User: The target is bacterial small ribosomal subunit protein bS16: MIAIRLSRFGRKNAPFYRIIAVDSTKRQGGTFLEILGTWNPIKKELKIKNEELKIWVGKGAQISAAVKKLLKK

The starting nanobody, numbered sequentially, is: ELQLVESGGGLVQAGGSLTVSCAASGRTSSIYAMGWSRQAPGKERELVAGINEYGSTRYADTVKGRFTISRDNAKNTLYLQMNSLKPEDTAMYYCAALTRLNKDIDRDYWGQGTQVTVSG

Here is the predicted structure of the unmutated complex.
Amino acid sequence: MIAIRLSRFGRKNAPFYRIIAVDSTKRQGGTFLEILGTWNPIKKELKIKNEELKIWVGKGAQISAAVKKLLKK
Amino acid sequence: ELQLVESGGGLVQAGGSLTVSCAASGRTSSIYAMGWSRQAPGKERELVAGINEYGSTRYADTVKGRFTISRDNAKNTLYLQMNSLKPEDTAMYYCAALTRLNKDIDRDYWGQGTQVTVSG
């Protein structure tokens, strides 16, 4: 099962996120597939590769609740 | 924090072999997946190979059959054995690790990269 998830990076006091595709065939574990974008919560900047996201969703990828909230904003 | 340091890059002739390594230090017990990506000049970073905590592997089509990813859990070290190298394999090779912060959010870590140059 492929999931579209947030992944945090950056410093403890300056969080920054990547939006990633992960292939998980089990409840735990997975392989890193692709970086789809970034979210900067301080500057409120969302950058996303919309065409790549559509491709993954068309293949059955499940968008996580956290990413869904960002896309609704 | 978790740190990743790549090493082993260099200049190699086409048809040759090279192994790159990624040493993980710090909070390594939470890693559930690791992998290698590469970026050639003027191109986007692309996944090369991945390995999860159960040993399952995945490879990009462009390297399948030539590259082998492996992990030594005792040394917290990730390897990429690259055989039958082509000039097209020239790139900066980056190690990545994924940890799970909670059910909805991961954290990713990346190294500084190690340059692989294939001549010929």

Advisor: All structures and binding outcomes here come from computed models of the complex, not from measurements.

User: What does R107W do in the binder's CDR3?

Advisor: Arg107 lies against the target's like-charged Arg8 and hydrogen-bonds to its Gly10 backbone. The variant ranks lower, so the starting design remains the template. No reliable pose emerges, but removing the charge is evidently not enough, and tryptophan may be too bulky.

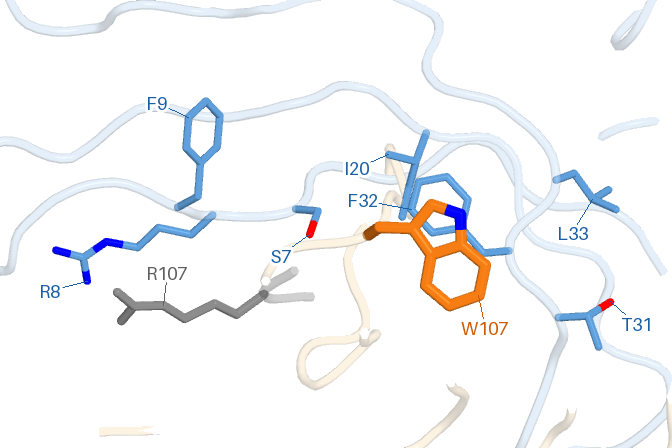
R107W overlaid on the earlier pose near target Arg8 and Phe9, with the old side chain gray, the new one orange and target residues blue. Only one of the repeated predictions is pictured each time, with dashes for its possible hydrogen bonds; only those that persist from model to model count as bonds in the text.

User: And A33S, in CDR1?

Advisor: Ala33 only grazes target Gly30 and Thr31. This is a better predicted binder and becomes the template. Ser33 hydrogen-bonds to the target backbone at Gly30 and Phe32, so a small hydroxyl probably supplies a partner that alanine cannot.

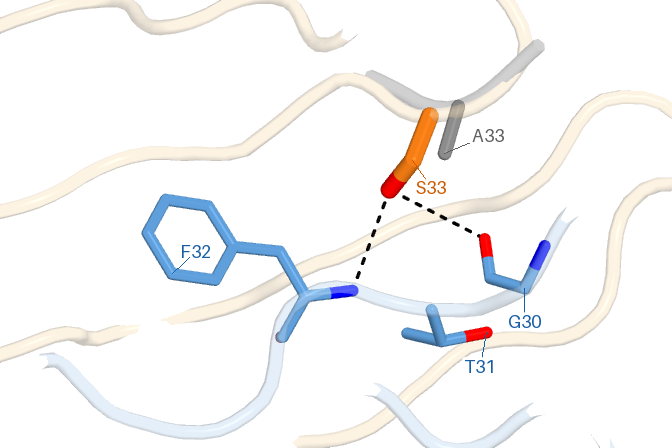
A33S beside target Gly30, Thr31 and Phe32.

User: What about N52Q/L98Q?

Advisor: Asn52 in CDR2 brushes target Lys26, Gly30 and Thr31, while Leu98 in CDR3 rests on target Ile20 and Phe32. The pair ranks far lower, without a dependable pose. A polar amide may suit that hydrophobic patch badly, though neither substitution is tested alone.

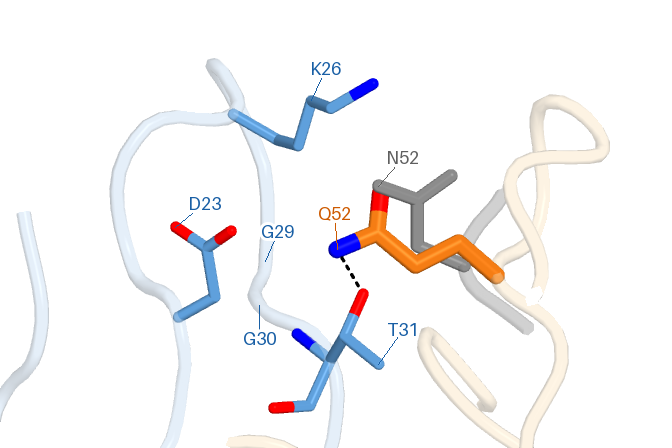
N52Q near target Lys26, Gly30 and Thr31.

User: How does S56P/L98R fare?

Advisor: Ser56 in CDR2 skims target Lys26 and Thr31, and Leu98 covers the same hydrophobic patch. The result is a far poorer predicted binder that cannot be placed reliably. Burying a charge could be responsible, as could proline distorting CDR2.

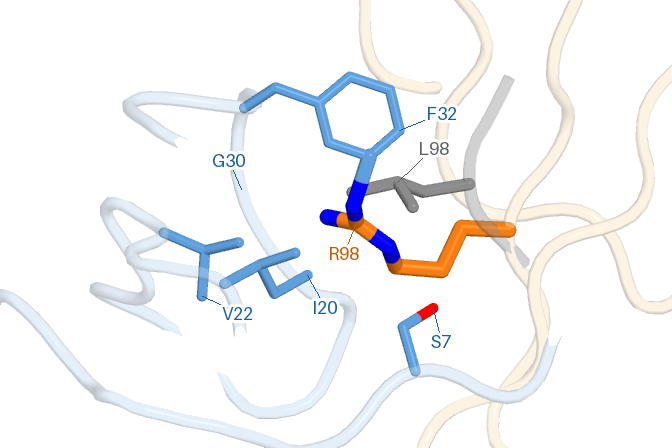
L98R near target Ile20 and Phe32.

User: What happens with R107E/D108E?

Advisor: Arg107 sits near target Arg8, while Asp108 bonds with target Ser7, Arg18 and the Arg8 backbone. The ranking is essentially unchanged, and the template stays. Glu107 forms a salt bridge with Arg8 and Glu108 keeps the one to Arg18, but binder Tyr54 and Trp110 lose packing, so gains and losses may cancel.

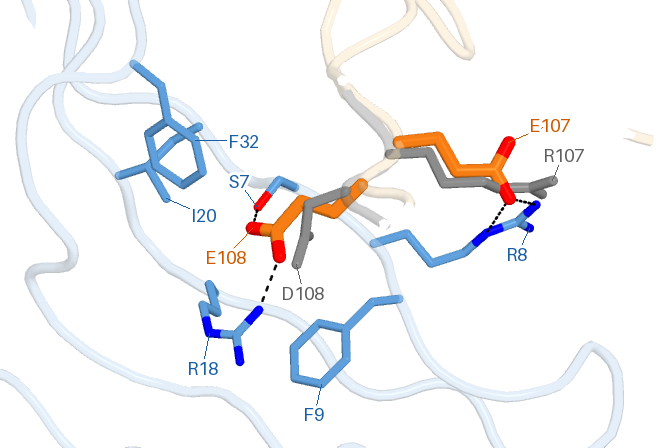
R107E/D108E with target Ser7, Arg8 and Arg18.

User: And I105L/R107Q?

Advisor: Ile105 in CDR3 touches target Leu6, and Arg107 still faces target Arg8. This variant ranks higher and is carried forward. Leu105 additionally reaches target Ser7 and Tyr17, while Gln107 hydrogen-bonds to Arg8's side chain and backbone. Better shape fit and relief of charge repulsion may both contribute.

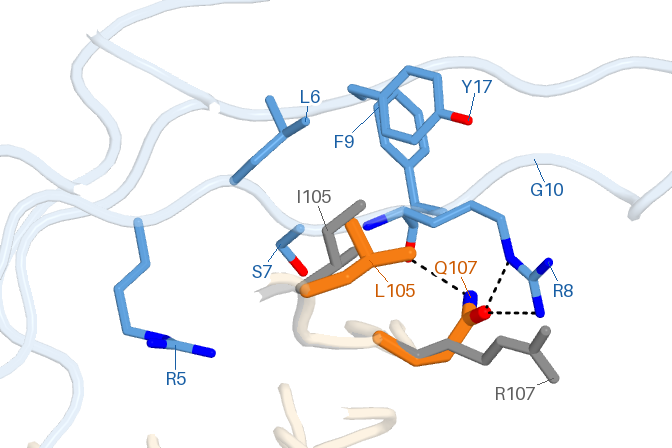
I105L/R107Q with target Leu6, Ser7, Arg8 and Tyr17.

User: What does A96K/D106W do?

Advisor: In CDR3, Ala96 contacts target Phe32, while Asp106 forms a salt bridge with target Arg5 and pairs with the backbone of target Leu6 and Arg8. It ranks far lower, with no trustworthy pose. Losing the salt bridge or crowding either site could explain that.

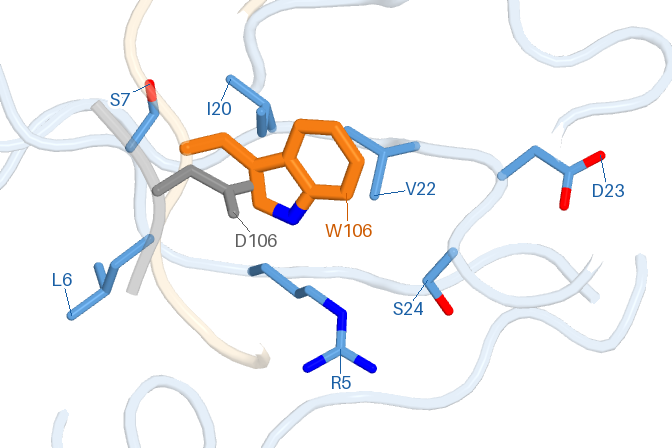
D106W near target Arg5, Leu6 and Ser7.

User: How about R100W?

Advisor: Arg100 in CDR3 lies close to another positive charge, target Arg5. Tryptophan makes a far poorer predicted binder, whose placement is uncertain. Its large ring may not fit, despite removing the apparent repulsion.

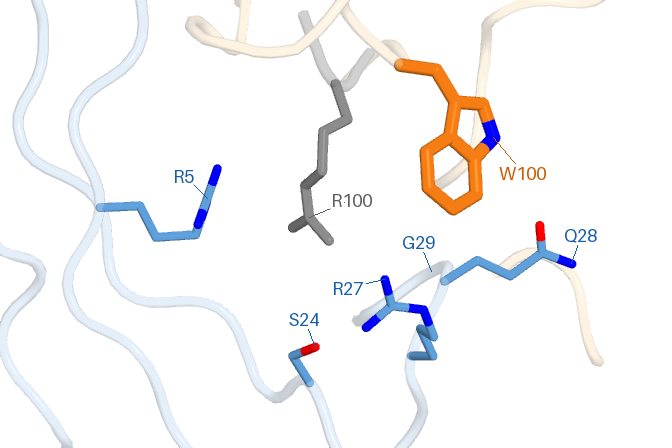
R100W overlaid on the earlier pose near target Arg5, Ser24 and Arg27.

User: And A96T?

Advisor: Ala96 sits against target Phe32. The substitution ranks lower. Thr96 makes no persistent contact, and binder Trp110 also loses Phe32. The binder's Arg58 and Asp108 lose bonds to target Asp23 and Ser7 respectively, suggesting that the branched side chain unsettles the wider fit.

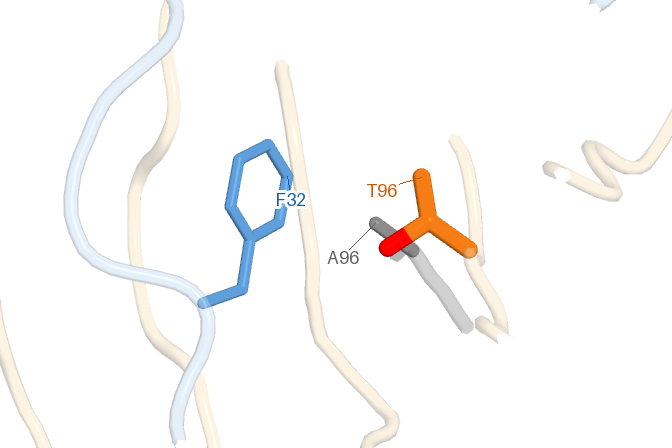
A96T beside target Phe32.

User: What about R100Y/K103W?

Advisor: Arg100 neighbors target Arg5, to which Lys103 hydrogen-bonds through its backbone. This variant ranks far lower and yields no convincing pose. An aromatic ring at binder position 100 may again be the trouble, although Trp103 could share the blame.

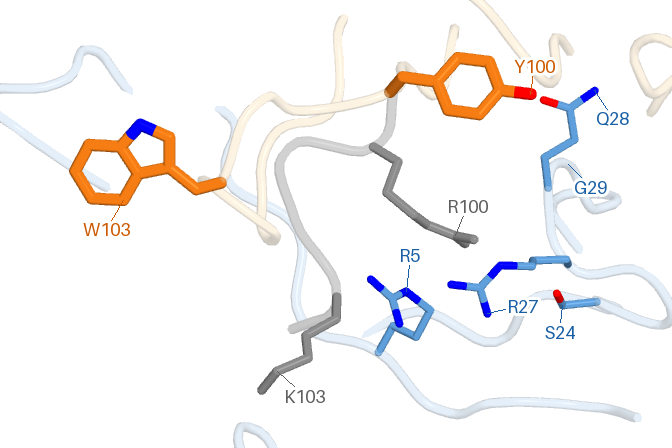
R100Y/K103W overlaid on the earlier pose near target Arg5 and Arg27.

User: How does S29D/K103Y fare?

Advisor: Ser29 in CDR1 has no lasting target contact, and Lys103 has its backbone bond to target Arg5. Together the substitutions give a better predicted binder, the new template. Tyr103 keeps that bond, Asp29 stays unengaged, and framework Arg45 gains packing against target Ile35. The benefit may be indirect and cannot be assigned to either substitution.

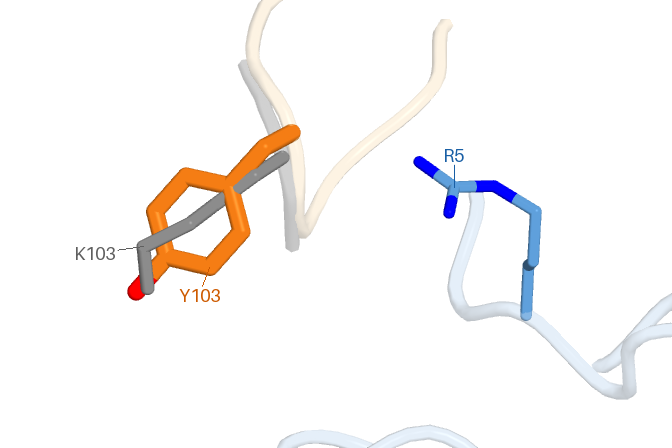
K103Y beside target Arg5.

User: And S56N/R58N, in CDR2?

Advisor: Ser56 lightly touches target Thr31, while Arg58 forms a salt bridge with target Asp23 and leans on Thr31 and Leu33. The variant ranks far lower. It docks differently, with Asn56 at target Gly58 and Asn58 at target Ile2 and Gly60. Arg58 plausibly helps anchor the template's pose.

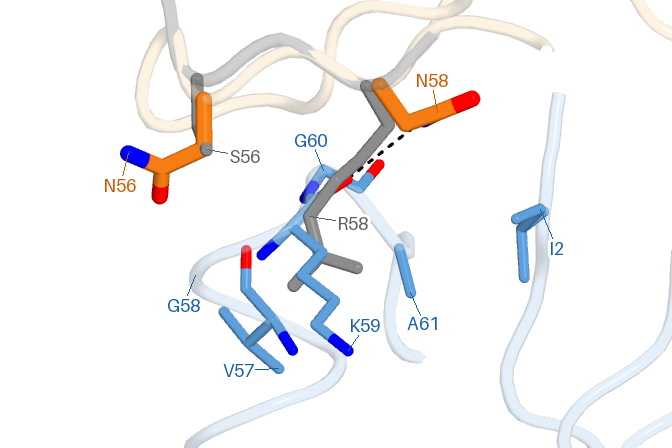
S56N/R58N near target Ile2, Gly58 and Gly60, with the old binder overlaid on the new pose.

User: What happens with E53R/T57A?

Advisor: Neither CDR2 residue contacts the target consistently. The pair ranks higher and becomes the template. The new residues make no stable contact either, and binder Asn52 loses a hydrogen bond to target Thr31, so the contacts do not explain the gain.

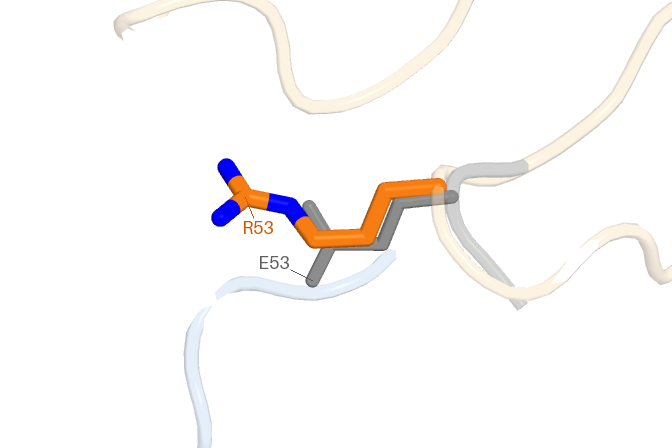
E53R, with no target residue close enough to draw.

User: What does D108E do alone?

Advisor: Asp108 bonds with target Ser7, Arg8 and Arg18 and rests against Phe9. Glutamate gives a poorer predicted binder. It keeps the Arg18 salt bridge, but loses the Phe9 contact and its own backbone's bond to Ser7, while binder Arg45 lets go of target Ile35 and Lys49. The extra length probably shifts the fit.

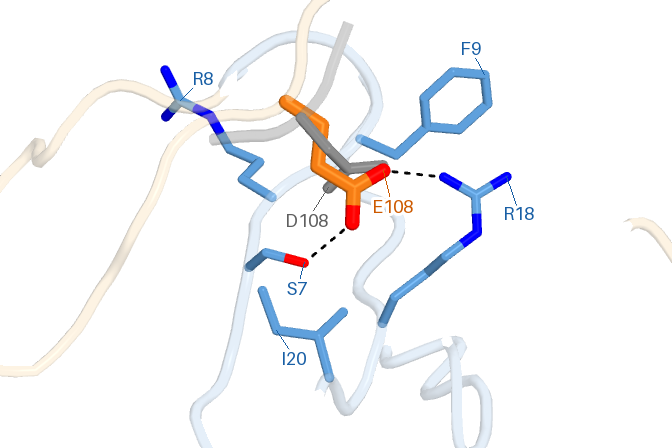
D108E with target Ser7, Arg8, Phe9 and Arg18.

User: How about S33G/D104L?

Advisor: Ser33 touches target Thr31 and bonds to the Phe32 backbone, while Asp104 in CDR3 meets Ala66 on a target helix. This ranks far lower, with no reliable pose. Losing the serine hydroxyl is a plausible cause, though Leu104 may also matter.

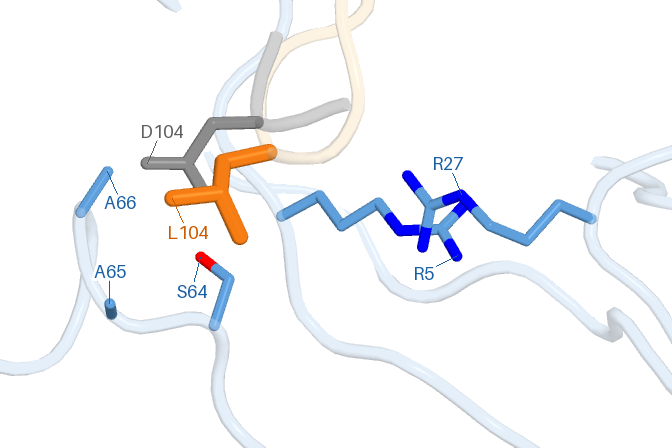
D104L near target Ser64, Ala65 and Ala66.

User: And S33A?

Advisor: Ser33 has those same contacts with target Thr31 and Phe32. Restoring alanine makes a far poorer predicted binder. Ala33 scarcely reaches that strand, and binder Arg45 loses target Ile35 and Lys49. This single substitution points to the hydroxyl as an anchor.

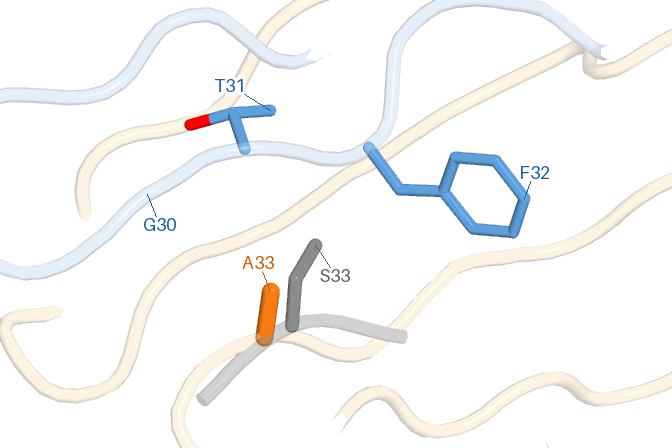
S33A beside target Gly30, Thr31 and Phe32.

User: What about L105I/D108E?

Advisor: Leu105 lies against target Leu6, Ser7 and Tyr17, and Asp108 engages target Ser7 through Phe9 and Arg18. The variant ranks far lower. Ile105 loses Ser7, Glu108 lacks the backbone bond to it, and binder Ser33 and Arg45 shed contacts. The drop exceeds that of D108E alone, suggesting that leucine fits better than isoleucine.

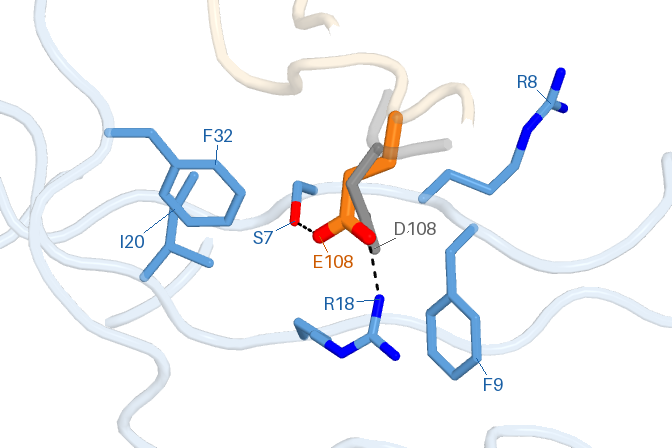
D108E with target Ser7, Phe9, Arg18 and Phe32.

User: Which design is best overall?

Advisor: The template carrying S29D/A33S/E53R/T57A/K103Y/I105L/R107Q ranks far higher than the start, with a moderately confident predicted interface. Its sequence is: ELQLVESGGGLVQAGGSLTVSCAASGRTDSIYSMGWSRQAPGKERELVAGINRYGSARYADTVKGRFTISRDNAKNTLYLQMNSLKPEDTAMYYCAALTRLNYDLDQDYWGQGTQVTVSG

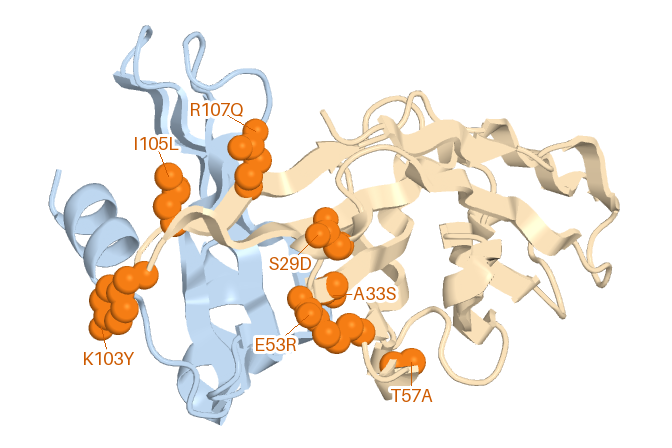
The final complex, with the target pale blue, the binder pale orange and side chains that differ from the start as orange spheres.

User: What does this target want from a binder?

Advisor: The predictions favor a CDR3 that pairs its backbone with the target's Leu6 to Arg8 strand, with binder Asp106 and Asp108 meeting target Arg5 and Arg18. Alongside them, they favor leucine at 105 and a neutral hydrogen-bonding glutamine at 107.

Around target Phe32, the preferred binder has a small Ala96, hydrophobic Leu98 and Trp110, and a Ser33 hydroxyl reaching the target backbone. Binder Arg58 complements target Asp23.

The models disfavor tryptophan at binder positions 100 and 107, threonine at 96, lengthening Asp108 and removing the Ser33 hydroxyl. Polar residues at 98 and replacing Arg58 or Asp106 also look unfavorable, though that evidence comes only from paired substitutions.